# Side-chain replacements in a minibinder against a PKD/chitinase domain-containing protein

The target is a PKD/chitinase domain-containing protein from a Nitrososphaerota archaeon.

Target sequence: MVSRPTPTPTPTAPIANAGPNQVVSRGSLVSLDGSRSFDPDGDRIISYSWVQTSGTPVTLTGANTATPTFTAPTGATSLVFSLTVTDSTGAVSSPSTVTIIVS

Starting minibinder sequence: SELRDLLEQMAAIGRELFDELAANENADPAYLRRRADQFADLLDVMQRFLDKRDPDSPKVKMFKDLLETYRADHAVLVELIRNQ

The predicted pose of the binder on its target:
Amino acid sequence: MVSRPTPTPTPTAPIANAGPNQVVSRGSLVSLDGSRSFDPDGDRIISYSWVQTSGTPVTLTGANTATPTFTAPTGATSLVFSLTVTDSTGAVSSPSTVTIIVS
Amino acid sequence: SELRDLLEQMAAIGRELFDELAANENADPAYLRRRADQFADLLDVMQRFLDKRDPDSPKVKMFKDLLETYRADHAVLVELIRNQ
């Protein structure tokens, strides 16, 4: 008979939180907010990785920080960004996405 | 965990719906609305699960913050579907 193992806490990847979707003005300075990303086990988030996955390319300032910024395009469009975060154990989150609607 | 499974389901539905709307090519509007309703149902399940736990738990507070982000996402999703 195999002894019943005590459930070992499953190593838990951090949870990325790319912040809520936004509606912003053309040409405005936009800030994304990944600071609500967290690790359910309490491990520290040590890195942020933002990439744009859709829409007219913009330049992210601080794409490796919790709060990157960019200037919204001058035409109406929508932009999609993806955030992954890495905790102090080296675990990487699933992506979290956010849509920015430029109107 | 049960919470992580709920989050993965919500994330999958959300990505599907926003991708379809961003592509400006829509499936049946009734299908989009049904998937948005599934997203809302999962929000309700997650809310009820969290309501049964210690409200002062730091972990519970963190999941409630994430739930609020998804609630905001659902509101945007509903508006985008309506404006098609």

Every structure and binding outcome described here is predicted by computation rather than measured.

## 1. A12P, F39L and T69V

The first candidate makes one replacement in each binder helix: A12P, F39L and T69V. Its parent, the starting design, has no reliable modelled position on the target, so the old residues have no assignable contacts.

Predicted binding goes down, and the candidate also lacks a reliable position. Proline removes a backbone hydrogen-bond donor and may disturb the first helix, which could mask any effect of the other replacements.

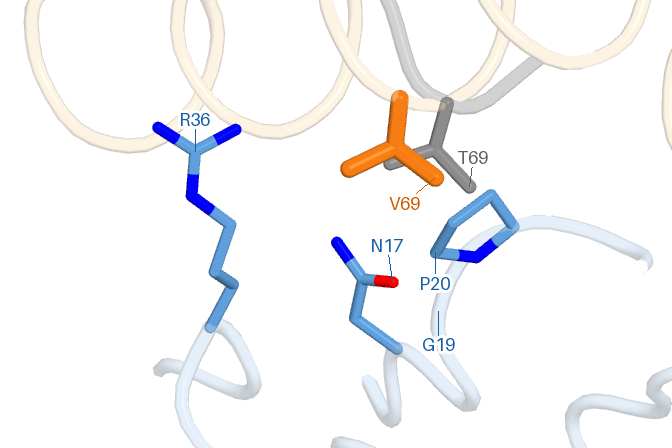
Binder replacement T69V with target N17, G19, P20 and R36; in the close-ups the old side chain is gray, the new one orange and the target's residues blue. Dashes in these pictures mark polar contacts in a single prediction; the text goes by what most predictions agree on, which may be fewer bonds.

## 2. R4K, L66R and T69Y

R4K exchanges basic side chains in the binder's first helix, while L66R and T69Y add charge and an aromatic ring to the third. None of the old residues has a known target partner.

Following these replacements, the target is expected to be bound worse than by the parent. No dependable interface emerges to explain the decline.

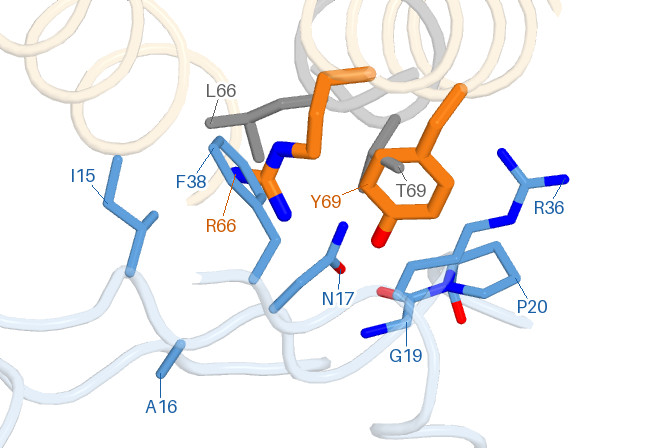
Binder replacements T69Y and L66R with target residues including I15, N17, R36 and F38.

## 3. E8D and L80N

E8D shortens an acidic side chain in the binder's first helix, and L80N puts an amide in place of a leucine late in the third. The parent offers no trustworthy contacts for either.

Engineered into the parent, the pair roughly preserves predicted binding and is not retained. With both complexes uncertain, this says little about what either position would need at an interface.

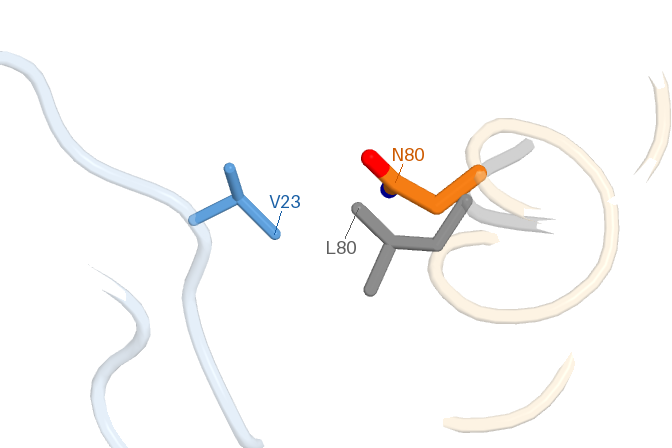
Binder replacement L80N with target V23, the parent superimposed on the candidate's pose.

## 4. R4G, F18W and F63R

In the binder's first helix, R4G removes a side chain and F18W enlarges a ring; in the third, F63R trades a ring for a charge. What the old residues touch is unresolved.

Against the target, the combination makes for a worse predicted binder, again without a settled placement. Glycine's low helix propensity or the loss of hydrophobic surface at position 63 could contribute.

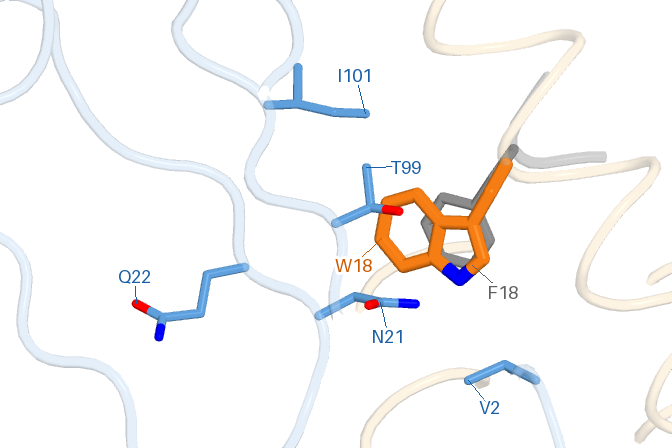
Binder replacement F18W with target residues including N21, Q22, T99 and I101, the parent superimposed on the candidate's pose.

## 5. R4N and E8P

R4N and E8P remove two charged residues one turn apart in the binder's first helix, neither with an established target contact.

The candidate's affinity is estimated to be lower than the parent's, and its binding site stays undefined. Proline may kink the helix, and any stabilizing attraction between the original arginine and glutamate would be lost.

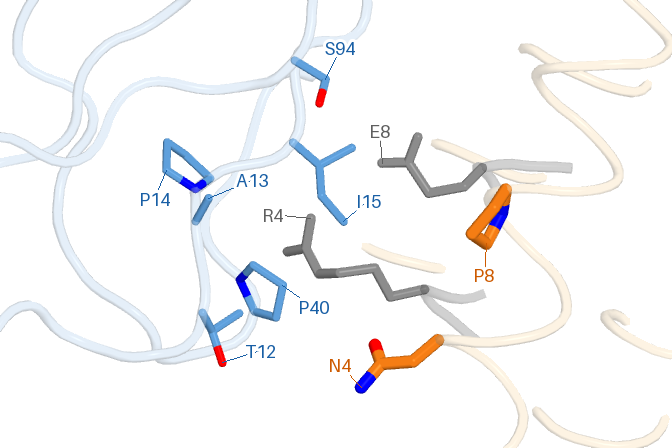
Binder replacements R4N and E8P with target residues including A13, P14, I15 and P40.

## 6. L66I and T69L

On the binder's third helix, L66I moves a side-chain branch nearer the backbone and T69L exchanges a small hydroxyl-bearing residue for a larger hydrocarbon. Neither old residue can be placed against the target.

Following these replacements, the complex is computed to be less stable. There are no credible contacts to interpret, but added hydrophobicity here appears insufficient to define an interface.

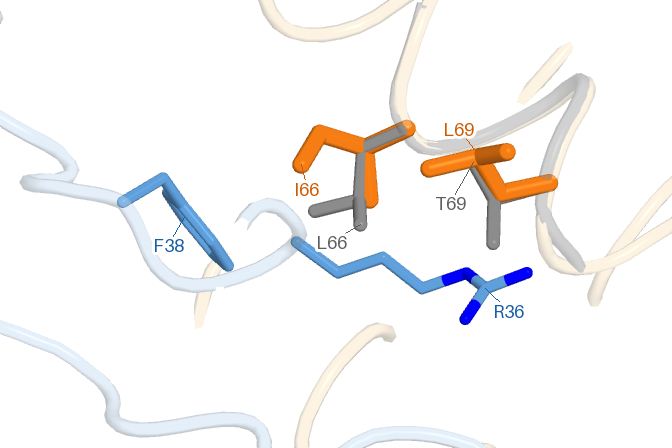
Binder replacements T69L and L66I with target R36 and F38, the parent superimposed on the candidate's pose.

## 7. F18N, K59P and T69N

This candidate combines F18N in the binder's first helix with K59P and T69N in the third. The partners of the original residues are undetermined.

What happens to predicted binding is that it falls, with the docking still uncertain. Asparagine and proline are both poor helix formers, and F18N gives up a large nonpolar surface, so several causes are plausible.

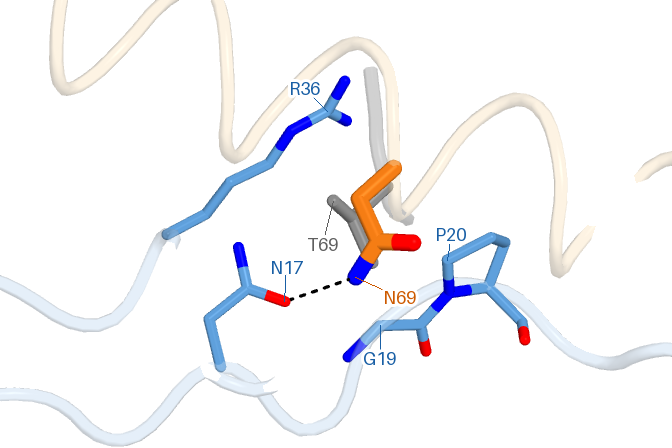
Binder replacement T69N with target N17, G19, P20 and R36.

## 8. K59S and T69Q

K59S removes a positive charge from the binder's third helix, and T69Q lengthens a polar side chain farther along it. Neither old residue has a dependable contact.

The target is expected to be bound about as well as by the parent, which stays in place. These polar exchanges seem tolerable, but they yield no clear binding mode.

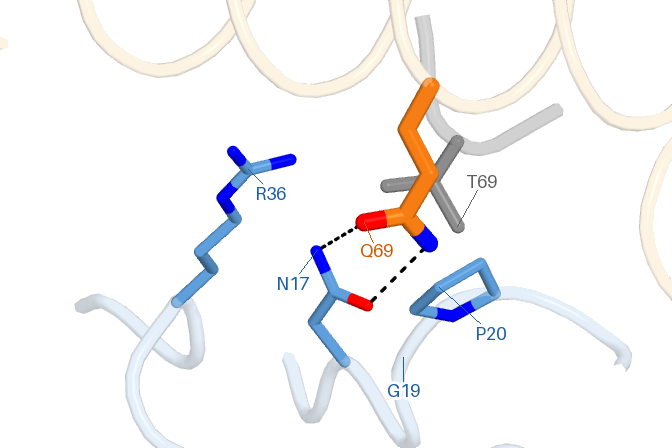
Binder replacement T69Q with target N17, G19, P20 and R36.

## 9. M62F, D73Q and V76Y

M62F and V76Y add aromatic rings to the binder's third helix, while D73Q neutralizes an acid between them. The original side chains have no identifiable target neighbours.

Introduced into the parent, the replacements loosen modelled binding. Large rings need complementary space in which to pack, but without a trustworthy complex a poor fit remains conjecture.

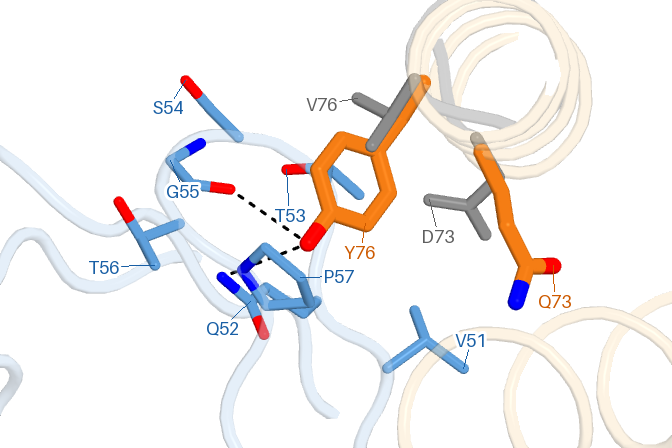
Binder replacements V76Y and D73Q with target residues V51 through P57, the parent superimposed on the candidate's pose.

## 10. M62W, L66Y and V76Y

M62W, L66Y and V76Y place aromatic residues along one face of the binder's third helix, at positions whose target contacts are unknown.

The set makes for a poorer predicted binder, with no convincing placement. It shares V76Y and an aromatic residue at position 62 with the previous candidate, suggesting that bulk is unhelpful on this face without showing where.

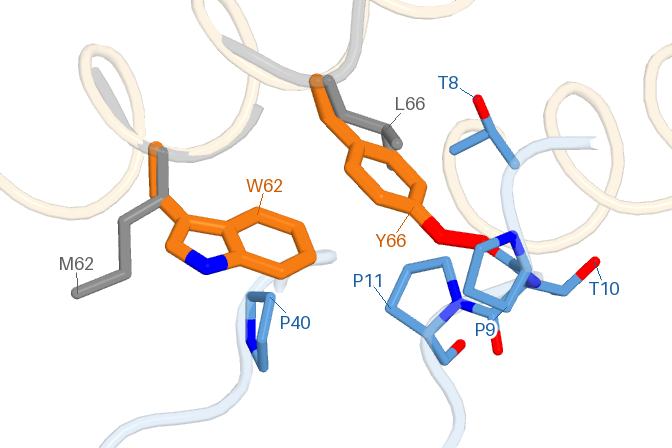
Binder replacements L66Y and M62W with target T8, P9, T10, P11 and P40, the parent superimposed on the candidate's pose.

## 11. L17M, L66I and T69Q

L17M makes a hydrophobic side chain more flexible in the binder's first helix, accompanied by L66I and T69Q in the third. The old residues again lack assignable partners.

Estimated affinity is lower than the parent's, and no interface is resolved. Since T69Q was part of a neutral candidate, suspicion falls more on L17M or L66I, although neither is tested alone.

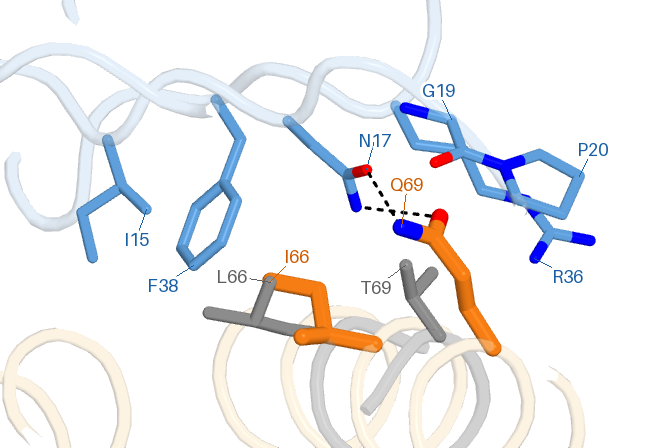
Binder replacements T69Q and L66I with target residues including I15, N17, R36 and F38.

## 12. K59R, D65G and V76L

In the binder's third helix, K59R keeps a positive charge, D65G removes an acidic side chain and V76L extends a hydrophobic one. No contacts can be assigned to the old residues.

Following these replacements, the complex is predicted to be far more stable, and the candidate becomes the parent. The binder now adopts a well-defined position. Its R59 rests against target P40 and forms a salt bridge with D41, while its G65 makes a backbone hydrogen bond to target R36. Binder L76 lies against target N21, Q22 and V23.

Leucine may supply reach that valine lacks without the bulk of tyrosine, and glycine may let the helix approach target R36. The three replacements arrive together, so their contributions cannot be separated.

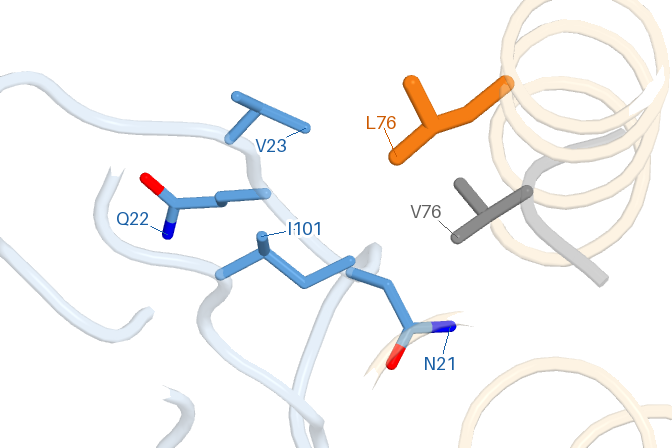
Binder replacement V76L with target N21, Q22, V23 and I101.

## 13. R4W, F18H and D73H

This candidate carries R4W and F18H in the binder's first helix and D73H in the third. In the parent, R4 has no persistent target contact, F18 sits against target N21 and T99, and D73 hydrogen-bonds to both the side chain and backbone of target N21.

Predicted binding goes down sharply, and the defined placement disappears. Histidine is less hydrophobic than phenylalanine and cannot reproduce a carboxylate's hydrogen-bond geometry. Disturbing both contacts around target N21 is a likely cause, though the tryptophan may also contribute.

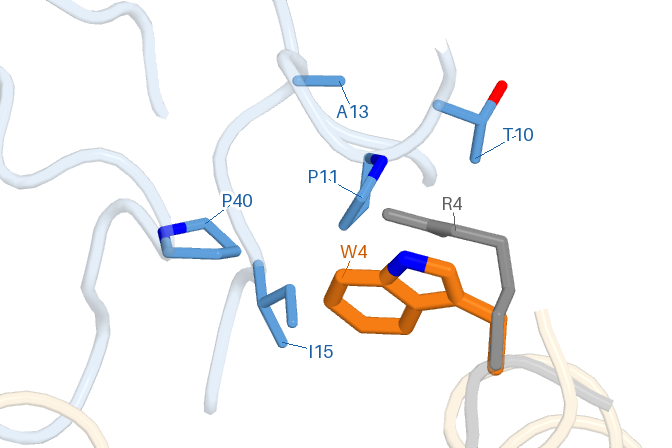
Binder replacement R4W with target T10, P11, A13, I15 and P40, the candidate superimposed on the parent's pose.

## 14. R35M, G65E and A75E

R35M alters the binder's second helix, and G65E and A75E add acids to the third. Of the old residues, only G65 steadily contacts the target, through its backbone hydrogen bond to R36.

The target is expected to be bound far worse than by the parent. Binder E65 only grazes target R36, and both the backbone hydrogen bond and a salt bridge from binder E68 to R36 are lost. M35 and E75 make no lasting target contact, while binder R4 gains contacts with target A13 and I15.

Despite its complementary charge, glutamate may obstruct the close approach that glycine allows. This would fit the earlier gain when aspartate left position 65, though indirect effects of the other replacements remain possible.

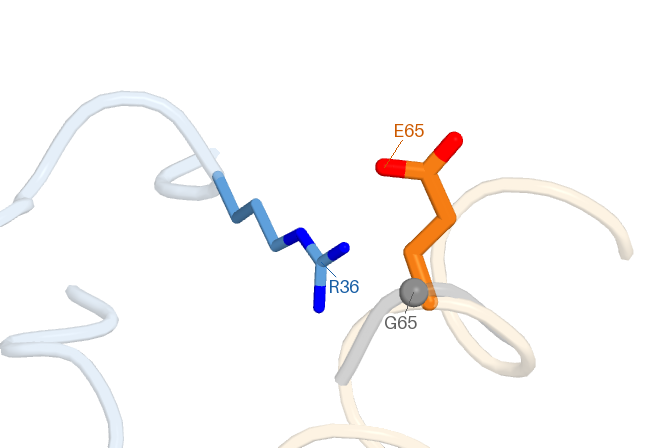
Binder replacement G65E with target R36.

## 15. L7I and L66N

L7I changes a first-helix binder residue that only brushes target I15. L66N changes a third-helix residue that lies against target N17 and F38.

Engineered into the parent, the pair tightens predicted binding and is carried forward. Binder I7 remains marginal, whereas N66 keeps the contact with target F38 and hydrogen-bonds to the backbone of target R36. Elsewhere, binder R4 gains a hydrogen bond to the backbone of target A13 and packs against I15, and binder L80 meets target V23. The salt bridge from binder E68 to target R36 is lost.

Asparagine is close to leucine in size but can satisfy an exposed backbone group, which plausibly explains the gain. The changes at binder R4 and E68 also appear in the previous candidate, so they are unlikely to decide the outcome alone.

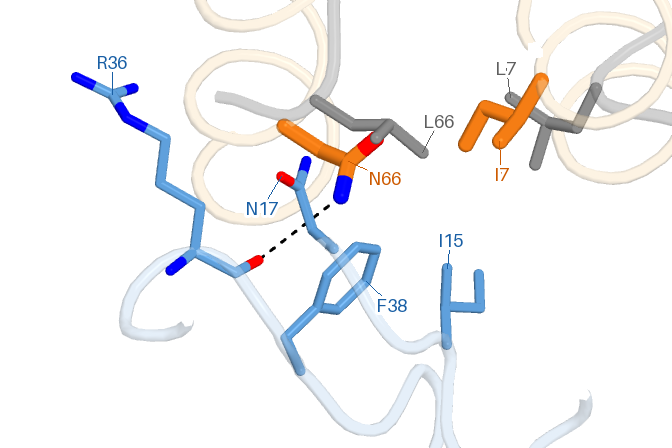
Binder replacements L66N and L7I with target I15, N17, R36 and F38.

## 16. M62Y, F63M and T69H

M62Y, F63M and T69H all fall in the binder's third helix. In the parent, M62 touches target F38, and F63 touches target I15 and F38. Binder T69 hydrogen-bonds to target N17 and packs along N17, G19 and P20.

The combination makes for a much worse predicted binder, which can no longer be placed reliably. Methionine may not replace the broad packing surface of F63, and the new rings at positions 62 and 69 may crowd the target's loops. Any of these could be responsible.

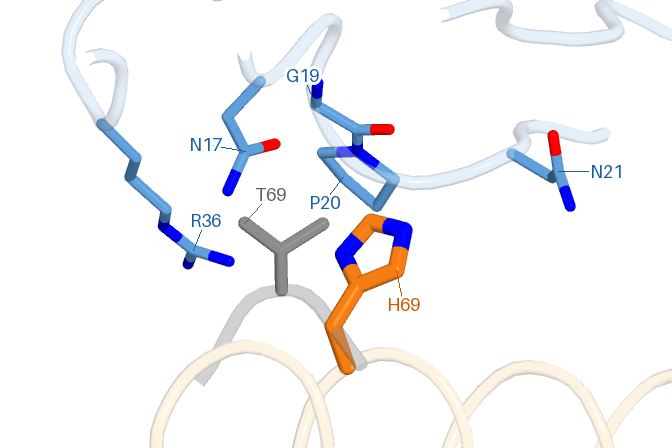
Binder replacement T69H with target N17, G19, P20, N21 and R36.

## 17. V60T, M62Q and T69V

V60T, M62Q and T69V roughly conserve side-chain size in the binder's third helix while changing polarity. V60 has no regular target contact, M62 rests on target F38, and T69 lies along target N17, G19 and P20, hydrogen-bonding to N17.

The candidate's affinity is estimated to be higher than the parent's, and the replacements are kept. Binder T60 still makes no steady contact, and Q62 retains the packing on target F38. Binder V69 loses the hydrogen bond but preserves threonine's packing and extends it to target R36. Binder N66 now packs on and hydrogen-bonds to target N17.

Valine may therefore fill the same space while asparagine takes over the polar role. T69V also appears in the first candidate, whose predicted binding declines, so any benefit probably depends on the surrounding residues.

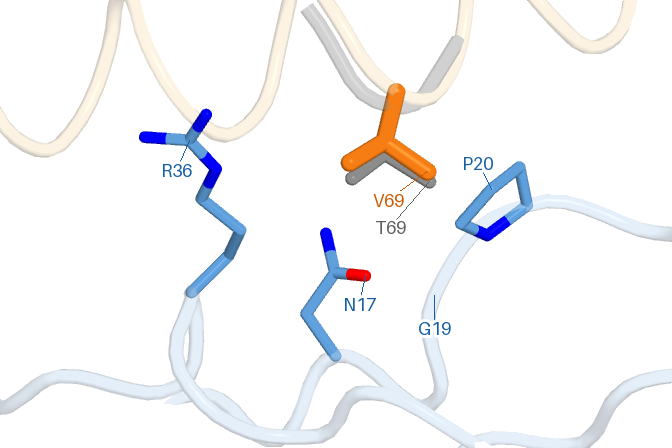
Binder replacement T69V with target N17, G19, P20 and R36.

## What the target wants from a binder

Candidate 17 is the best design overall, with a confidently modelled interface and far better predicted binding than the start. It carries L7I, K59R, V60T, M62Q, D65G, N66 in place of L66, T69V and V76L.

Final sequence: SELRDLIEQMAAIGRELFDELAANENADPAYLRRRADQFADLLDVMQRFLDKRDPDSPRTKQFKGNLEVYRADHALLVELIRNQ

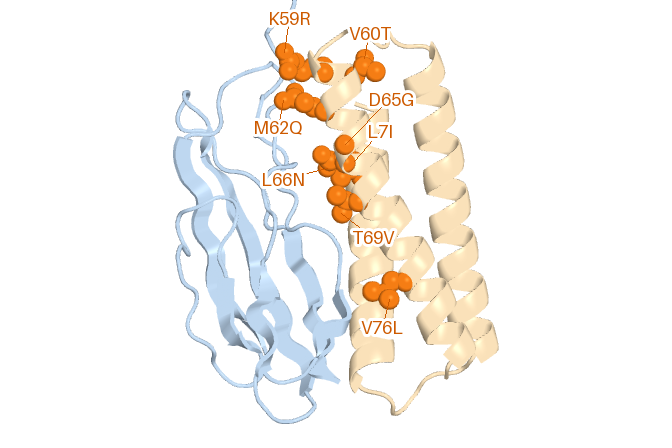
The final complex, with the target in pale blue, the binder in pale orange and side chains that differ from the start as orange spheres.

The predictions favor a binder whose third helix lies across the target's loops, supported by the first helix. At one end, binder R59 packs on target P40, although its earlier salt bridge is not evident in the final model. A flexible Q62 and an aromatic F63 cover target F38, with F63 also reaching I15. Binder R4 adds packing on target I15 and a hydrogen bond to the A13 backbone.

In the centre, the models favor compact residues. Glycine is preferred at binder position 65, though its hydrogen bond is also not evident in the final model. An amide at 66 serves target N17 and the R36 backbone, and valine at 69 fits against target N17, G19, P20 and R36. The carboxylate of binder D73 engages target N21. Beyond it, nonpolar side chains are favored: binder F18 against target N21 and T99, A22 against I101, L76 against N21, Q22 and V23, and L80 against V23.

The predictions argue against prolines in the binder's helices, acids at position 65, aromatic rings at 62, 66, 69 or 76, and the loss of F18, F63 or D73. Each preference comes from replacements made in combination, often without a reliable complex, so the overall pattern is better supported than any single choice.